# Nanobody mutations against a MafI family immunity protein

The target is a MafI family immunity protein from Actinomycetes, possibly a single domain of it.

Target sequence: MEPDYFMWVAAELRELASRLRGRLSDSAERLVEEYVSVNELGLALESLVDALAEAEQPVSADERATMLALANPMGLQDEVTRALAFCPLP

Starting nanobody, numbered sequentially along the chain: QVQLVETGGGLVQAGGSLRLSCAASGNIGIIPRMGWYRQAPGKQRELVAAISLRGVTFYADSVQGRFTISRDNAKNAVYLQMNSLTPEDTAVYFCNAVALDVDDENTVDDYWGQGTQVTVSS

A model of the two together, with the target as the first chain:
Amino acid sequence: MEPDYFMWVAAELRELASRLRGRLSDSAERLVEEYVSVNELGLALESLVDALAEAEQPVSADERATMLALANPMGLQDEVTRALAFCPLP
Amino acid sequence: QVQLVETGGGLVQAGGSLRLSCAASGNIGIIPRMGWYRQAPGKQRELVAAISLRGVTFYADSVQGRFTISRDNAKNAVYLQMNSLTPEDTAVYFCNAVALDVDDENTVDDYWGQGTQVTVSS
């Protein structure tokens, strides 16, 4: 049961990274996938939002809500919120 | 506040089908995740299926291939088509939504329905 939930979180993170293609550098995309592949889902999410924030990439309201929903069970709400403060709405 | 109302439960013979529906109402923000959990007597609540805003689906191994989750984002509704039911599927099924707080755009909360009974007789 616990593994099932984390497998779903991993799938959502991969889908999100795919949607963000073009807003993430190739190295950021690889880093996120590397973290997902070793089940470091918190680091994957942090790396993803940090990359967006560093580049000040636009992030839609739907994408923000998705990132926050992923962050909540991992205790990363504050980290994601701080990163998203650097990202404009499209 | 977000309120979830489940419908579609009931009594069905083994091998039969049921379709559960759940609609979110109230002061609704964005809902990045909706899903179905179930709880059989004496057991812990378990995740059955989930679906993201963009359609990424998850199924527990015990229901894979028999159940299908879908959502209608315009109606803030989620559905669970349950086919090839067995007595082991007997449980109270709960609708779940993770929704953005309308007063705090940086907070999501879990919301739960009151549950609908599904009973599968042999």

Every structure and binding outcome here comes from computation, and none has been measured.

## The CDRs against the target's helices

Should the binder take tyrosine in place of Phe58 and lysine in place of Val98, predicted recognition of the target deteriorates sharply. In the parent, here the starting nanobody, Phe58 of CDR2 rests on the target's Asp4 and Trp8, and Val98 of CDR3 on its Ala69. The mutant has no reliable pose. Burying a new hydroxyl or charge could be costly, but either mutation may be responsible.

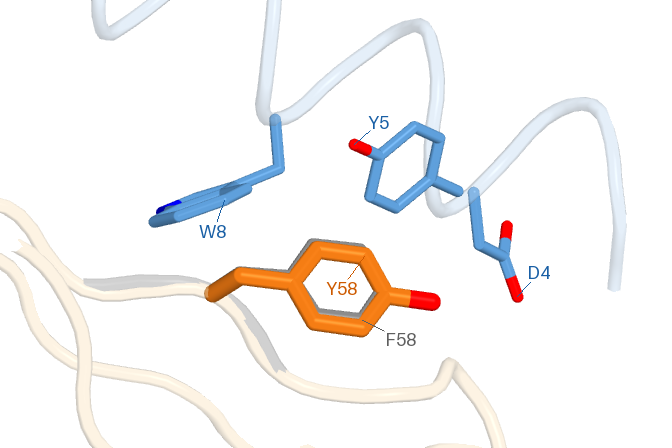
Tyrosine in place of Phe58, laid onto the parent's pose near Asp4, Tyr5 and Trp8, with the old side chain gray, the new one orange and target residues blue. In every panel, a dashed line is a polar contact in that particular model; a bond that most other predictions lack is treated as absent in the text.

Proline in place of Ile30 leaves the binder's predicted hold on the target looser than the parent's. In CDR1, isoleucine covers the target's Ala61 and Ala65, whereas proline keeps only Ala65. The binder's Val98 also leaves the target's Ala69, so thinner nonpolar packing may be the cost in this parent.

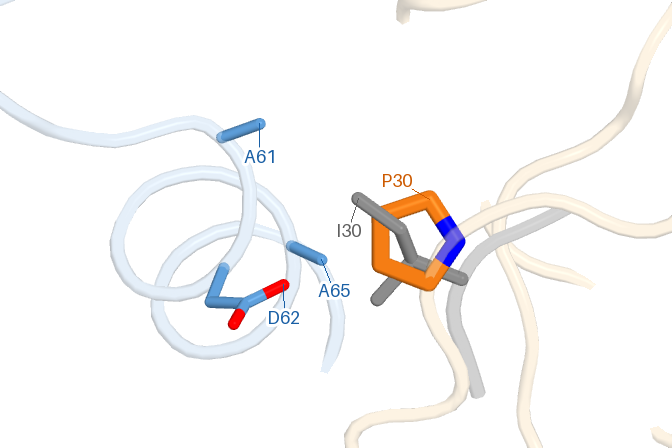
Proline in place of Ile30, near the target's Ala61, Asp62 and Ala65.

When glutamate in place of Ser52 and leucine in place of Arg54 enter the parent's CDR2, predicted binding holds steady. Ser52's hydrogen bond to the target's Glu12 gives way to packing on Trp8 and Glu12, with like charges close together. Leucine gives up arginine's salt bridge to the target's Glu15, but escapes repulsion from Arg19 and packs against Leu16, Arg19 and Thr66. The binder's Arg33 and Val98 lose contacts too. Gains and losses may cancel.

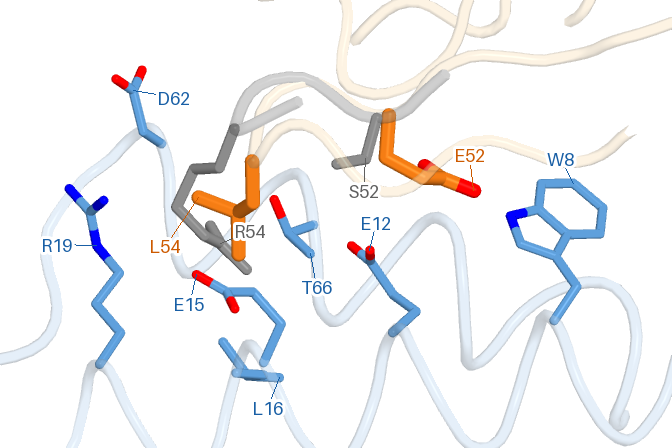
Glutamate in place of Ser52 and leucine in place of Arg54, near the target's Trp8, Glu12, Glu15, Leu16 and Arg19.

Versus the parent, the design with threonine in place of Ile30 and leucine in place of Asn106 is predicted to be a far weaker binder. Threonine is smaller and more polar than the isoleucine that covers the target's alanines, while leucine removes a polar CDR3 side chain lying against the target's Thr81. No dependable pose emerges to show which matters.

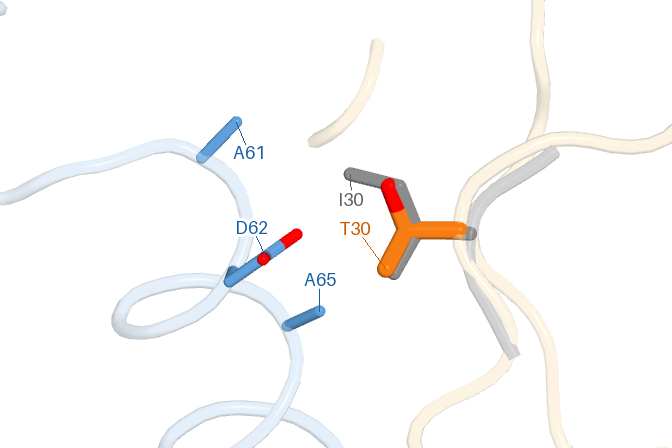
Threonine in place of Ile30, near the target's Ala61, Asp62 and Ala65.

With leucine in place of both Ser52 and Phe58, the design is expected to bind much worse than the parent. Leucine cannot repeat serine's hydrogen bond to the target's Glu12, and it offers Asp4 and Trp8 a different shape from the flat phenylalanine ring. The model cannot place this mutant with confidence, and the pair does not establish that either original side chain is essential.

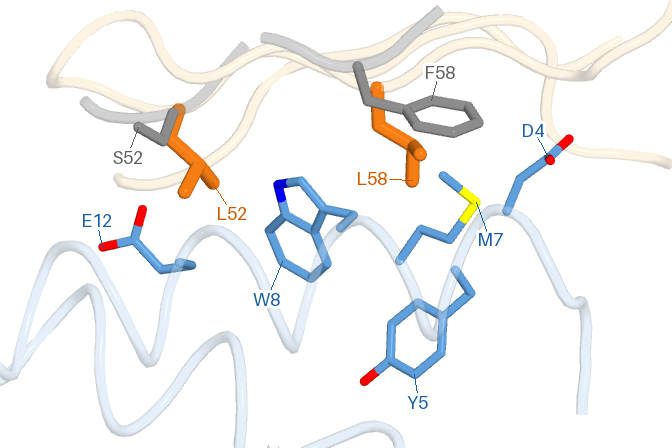
Leucine in place of Ser52 and Phe58, near the target's Asp4, Tyr5, Trp8 and Glu12.

Should CDR1 receive leucine in place of Pro32 and tryptophan in place of Arg33, modelled recognition falls steeply. In the parent, Pro32 sits against the target's Ala65 and Ala69, while Arg33 hydrogen-bonds to Tyr5 and leans on Trp8. The mutant's pose is uncertain, though added bulk at these neighboring positions could plausibly crowd the interface.

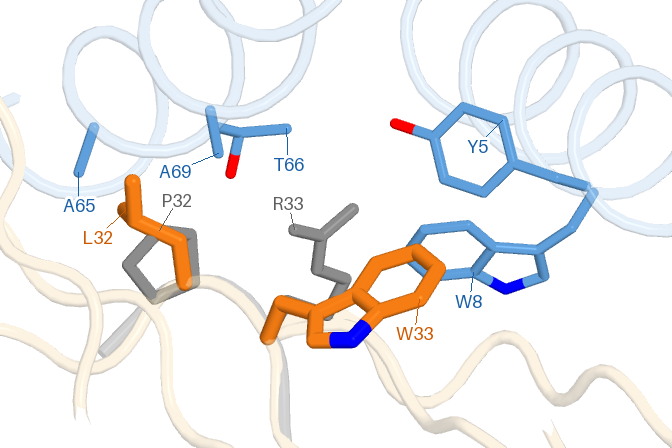
Leucine in place of Pro32 and tryptophan in place of Arg33, laid onto the parent's pose near the target's Tyr5, Trp8, Ala65 and Ala69.

## The target's surface from Asp62 to Asn72

Glutamine in place of Leu53, together with alanine in place of Asp110, loosens the predicted hold. Leu53 of CDR2 packs against the target's Asp62, which glutamine only grazes. Asp110 of CDR3 brushes the target's Asn72, and alanine makes no lasting contact. Both contacts weaken, so the loss cannot be assigned to one mutation.

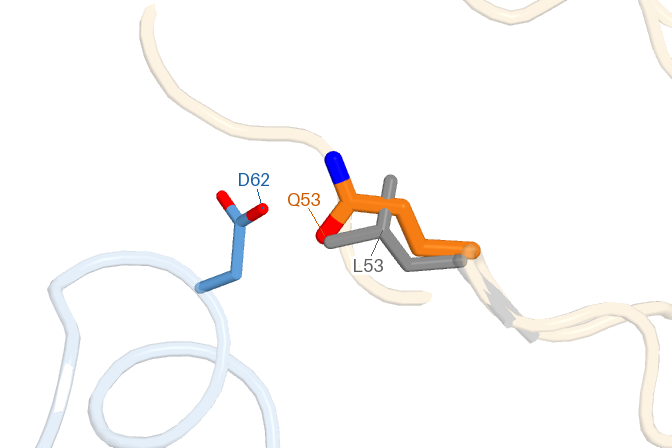
Glutamine in place of Leu53, beside the target's Asp62.

When valine in place of Pro32 is introduced, predicted binding declines. Valine meets the same target residues, Ala65 and Ala69, but the binder's Ile30 leaves Ala65, its Val98 leaves Ala69, and its Arg33 loses the hydrogen bond to Tyr5. A branched side chain here may push the surrounding loops out of position.

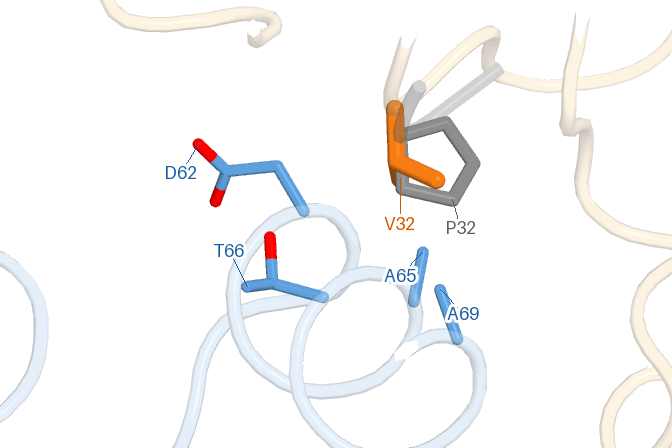
Valine in place of Pro32, near the target's Asp62, Ala65, Thr66 and Ala69.

Versus the parent, the design with phenylalanine in place of Asp110 is probably a much weaker binder. The ring packs against the target's Asn72, which aspartate hardly reaches, so the contacts do not explain the loss. Aspartate may help shape CDR3, an inference that also fits the decline of the design carrying alanine here.

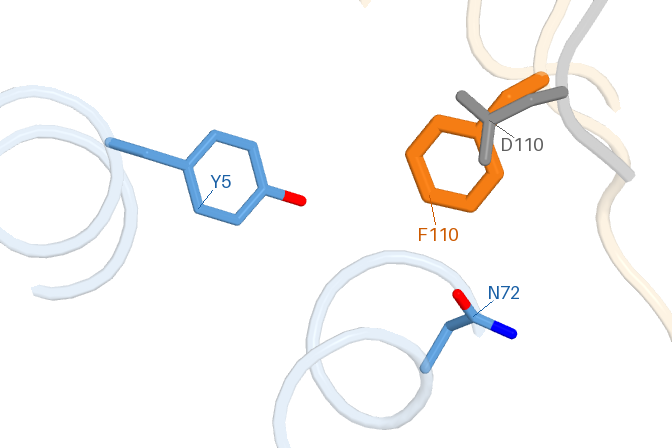
Phenylalanine in place of Asp110, near the target's Tyr5 and Asn72.

## The helical face from Trp8 to Arg19

With serine in place of Arg54, the design is predicted to be a better binder than the parent. Arginine forms a salt bridge with the target's Glu15 but also lies near its positively charged Arg19. Serine hydrogen-bonds to Glu15 without that repulsion. Relief of the charge conflict is a plausible cause, and the earlier leucine may have had a similar benefit offset by its accompanying glutamate. This design becomes the parent.

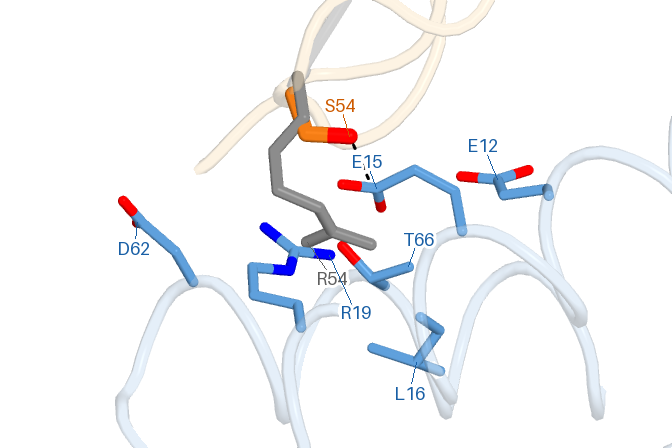
Serine in place of Arg54, near the target's Glu12, Glu15 and Arg19.

Should the binder take isoleucine in place of both Arg33 and Val56, predicted recognition improves. Ile33 gives up arginine's hydrogen bonds to the target's Tyr5 and Ala69 backbone, and packs on Trp8 and Ala69. In CDR2, Ile56 keeps valine's contacts with the target's Ala11, Glu12 and Glu15, and adds packing and a backbone hydrogen bond with Trp8.

Nearby, the binder's Ile30 gains the target's Asp62, Pro32 gains Thr66, and Ser54 moves its hydrogen bond from Glu15 to Glu12. Closer nonpolar packing around the target's tryptophan may explain the gain, though neither mutation is tested alone. Both are carried forward.

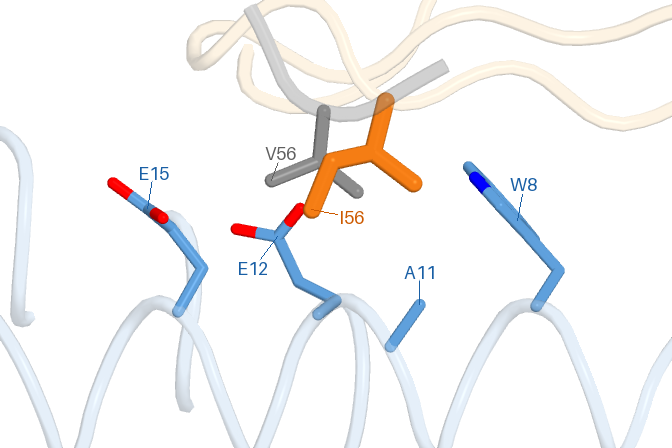
Isoleucine in place of Val56, near the target's Trp8, Ala11, Glu12 and Glu15.

## CDR1 and CDR2 across the helices

Histidine in place of Ile30 leaves the predicted hold looser than the parent's. Isoleucine now spans the target's Ala61, Asp62 and Ala65. Histidine keeps Ala61 and hydrogen-bonds to Asp62, but loses Ala65. The new bond apparently does not repay the cost of bringing a polar ring onto this alanine-rich patch.

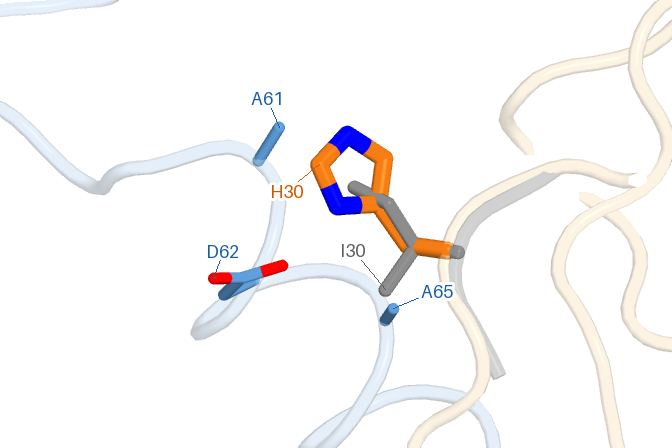
Histidine in place of Ile30, near the target's Ala61, Asp62 and Ala65.

When isoleucine in place of Phe58 is introduced, modelled binding holds steady. Both side chains pack on the target's Asp4, Tyr5 and Trp8, although the binder's Pro32 slips from Thr66 in the mutant. An aromatic ring therefore seems dispensable in this parent, which cautions against blaming position 58 alone for the earlier paired losses. Phe58 stays.

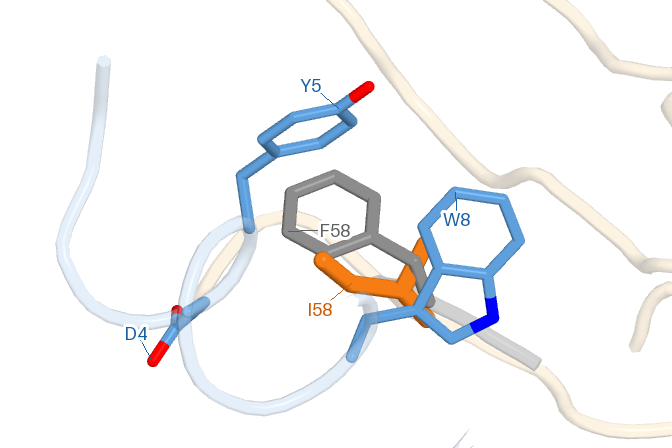
Isoleucine in place of Phe58, near the target's Asp4, Tyr5 and Trp8.

Versus the parent, the design with alanine in place of Pro32 and serine in place of Thr107 is probably the stronger binder. Alanine keeps only the target's Ala65, giving up Thr66 and Ala69. In CDR3, Ser107 skims the target's Leu68 just as threonine does.

Elsewhere, the binder's Leu100 gains the target's Ala61 and Arg64, and Ser52 packs on Glu12, while Asn106 leaves Thr81 and Val108 leaves Ala69 and Asn72. A small residue at position 32 may let the loops settle differently, consistent with the poorer valine and leucine designs, but Ser107 could also contribute. Both mutations join the parent.

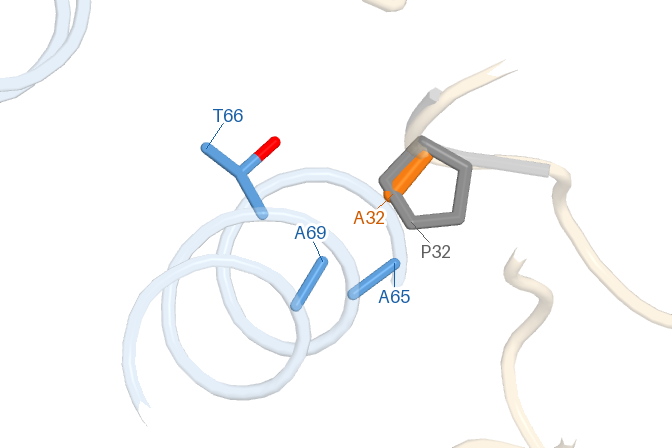
Alanine in place of Pro32, near the target's Ala65, Thr66 and Ala69.

With proline in place of Ile30, the design is expected to bind about as well as this parent. Proline keeps the target's Ala61 and Asp62 but not Ala65, which the binder's Val108 picks up, and Ser52 loses its packing on Glu12. The same mutation was unfavorable in the starting nanobody, so its cost seems to depend on whether neighbors can compensate. Ile30 is retained.

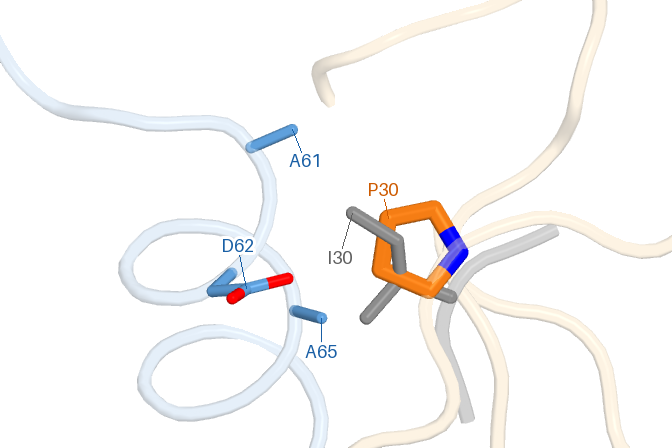
Proline in place of Ile30, near the target's Ala61, Asp62 and Ala65.

Should the binder take arginine in place of Ser52, predicted recognition improves. Serine's hydrogen bond to the target's Glu12 is lost, and arginine lies against both Trp8 and Glu12. Its long, positive side chain may suit an aromatic ring beside an acid better than glutamate or leucine would, although no salt bridge is seen.

In CDR3, Asn106 and Val108 regain the target's Thr81 and Asn72 respectively, while Val98 leaves Ala69. The binder's Ile56 also stops packing on Trp8 and Glu12. This design becomes the parent.

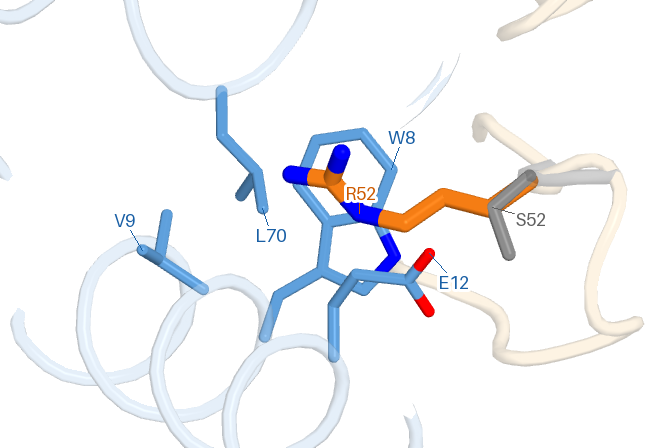
Arginine in place of Ser52, near the target's Trp8, Val9, Glu12 and Leu70.

Phenylalanine in place of Tyr59 leaves the predicted hold as it was. Either ring at this CDR2 position only grazes the target's Asp4, so the hydroxyl seems to contribute little. A new backbone hydrogen bond between the binder's Asn106 and the target's Gln77 brings no clear benefit, and Tyr59 stays.

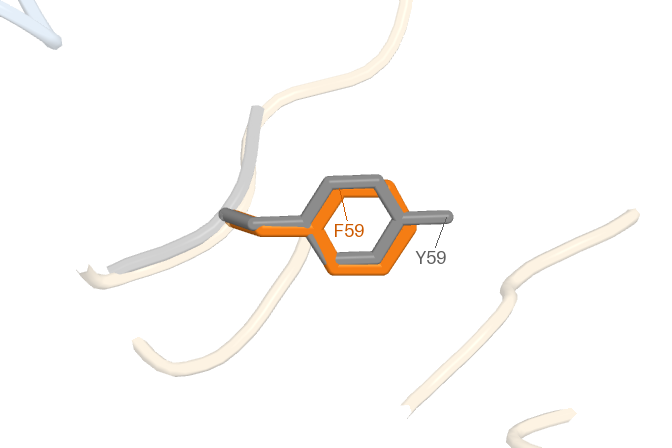
Phenylalanine in place of Tyr59, with no target residue close enough to be drawn.

## The interface as a whole

The best design carries Ala32, Ile33, Arg52, Ser54, Ile56 and Ser107. It is predicted to bind far better than the starting nanobody, and its interface is modelled with confidence.

Its sequence: QVQLVETGGGLVQAGGSLRLSCAASGNIGIIAIMGWYRQAPGKQRELVAAIRLSGITFYADSVQGRFTISRDNAKNAVYLQMNSLTPEDTAVYFCNAVALDVDDENSVDDYWGQGTQVTVSS

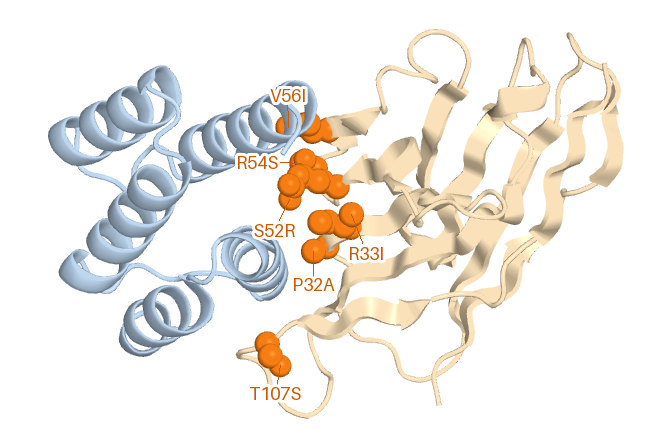
The whole final complex, with the target pale blue, the binder pale orange and side chains that differ from the start as orange spheres.

The predictions favor a binder that surrounds the target's Trp8, here with Ile33, Ala50, Arg52 and Phe58, plus a backbone hydrogen bond from Ile56. They favor nonpolar side chains at binder positions 33, 56 and 58, though the isoleucines at 33 and 56 are supported only as a pair and position 58 need not be aromatic. Near the target's Glu12, they favor arginine at position 52 and a small, neutral hydrogen-bonding residue at 54.

Along the target's Ala61 to Ala69, the preferred arrangement is nonpolar cover from the binder's Ile30, Leu53 and Leu100, with a small residue at position 32. The binder's Val108 and Asn106 extend the interface to the target's Leu68, Asn72 and Thr81.

The predictions argue against positive charge at binder position 54 beside the target's Arg19, polar residues at 30, branched bulk at 32, and replacing Asp110, especially with phenylalanine. An extra contact is not enough by itself, since several designs gain one without any gain in predicted binding.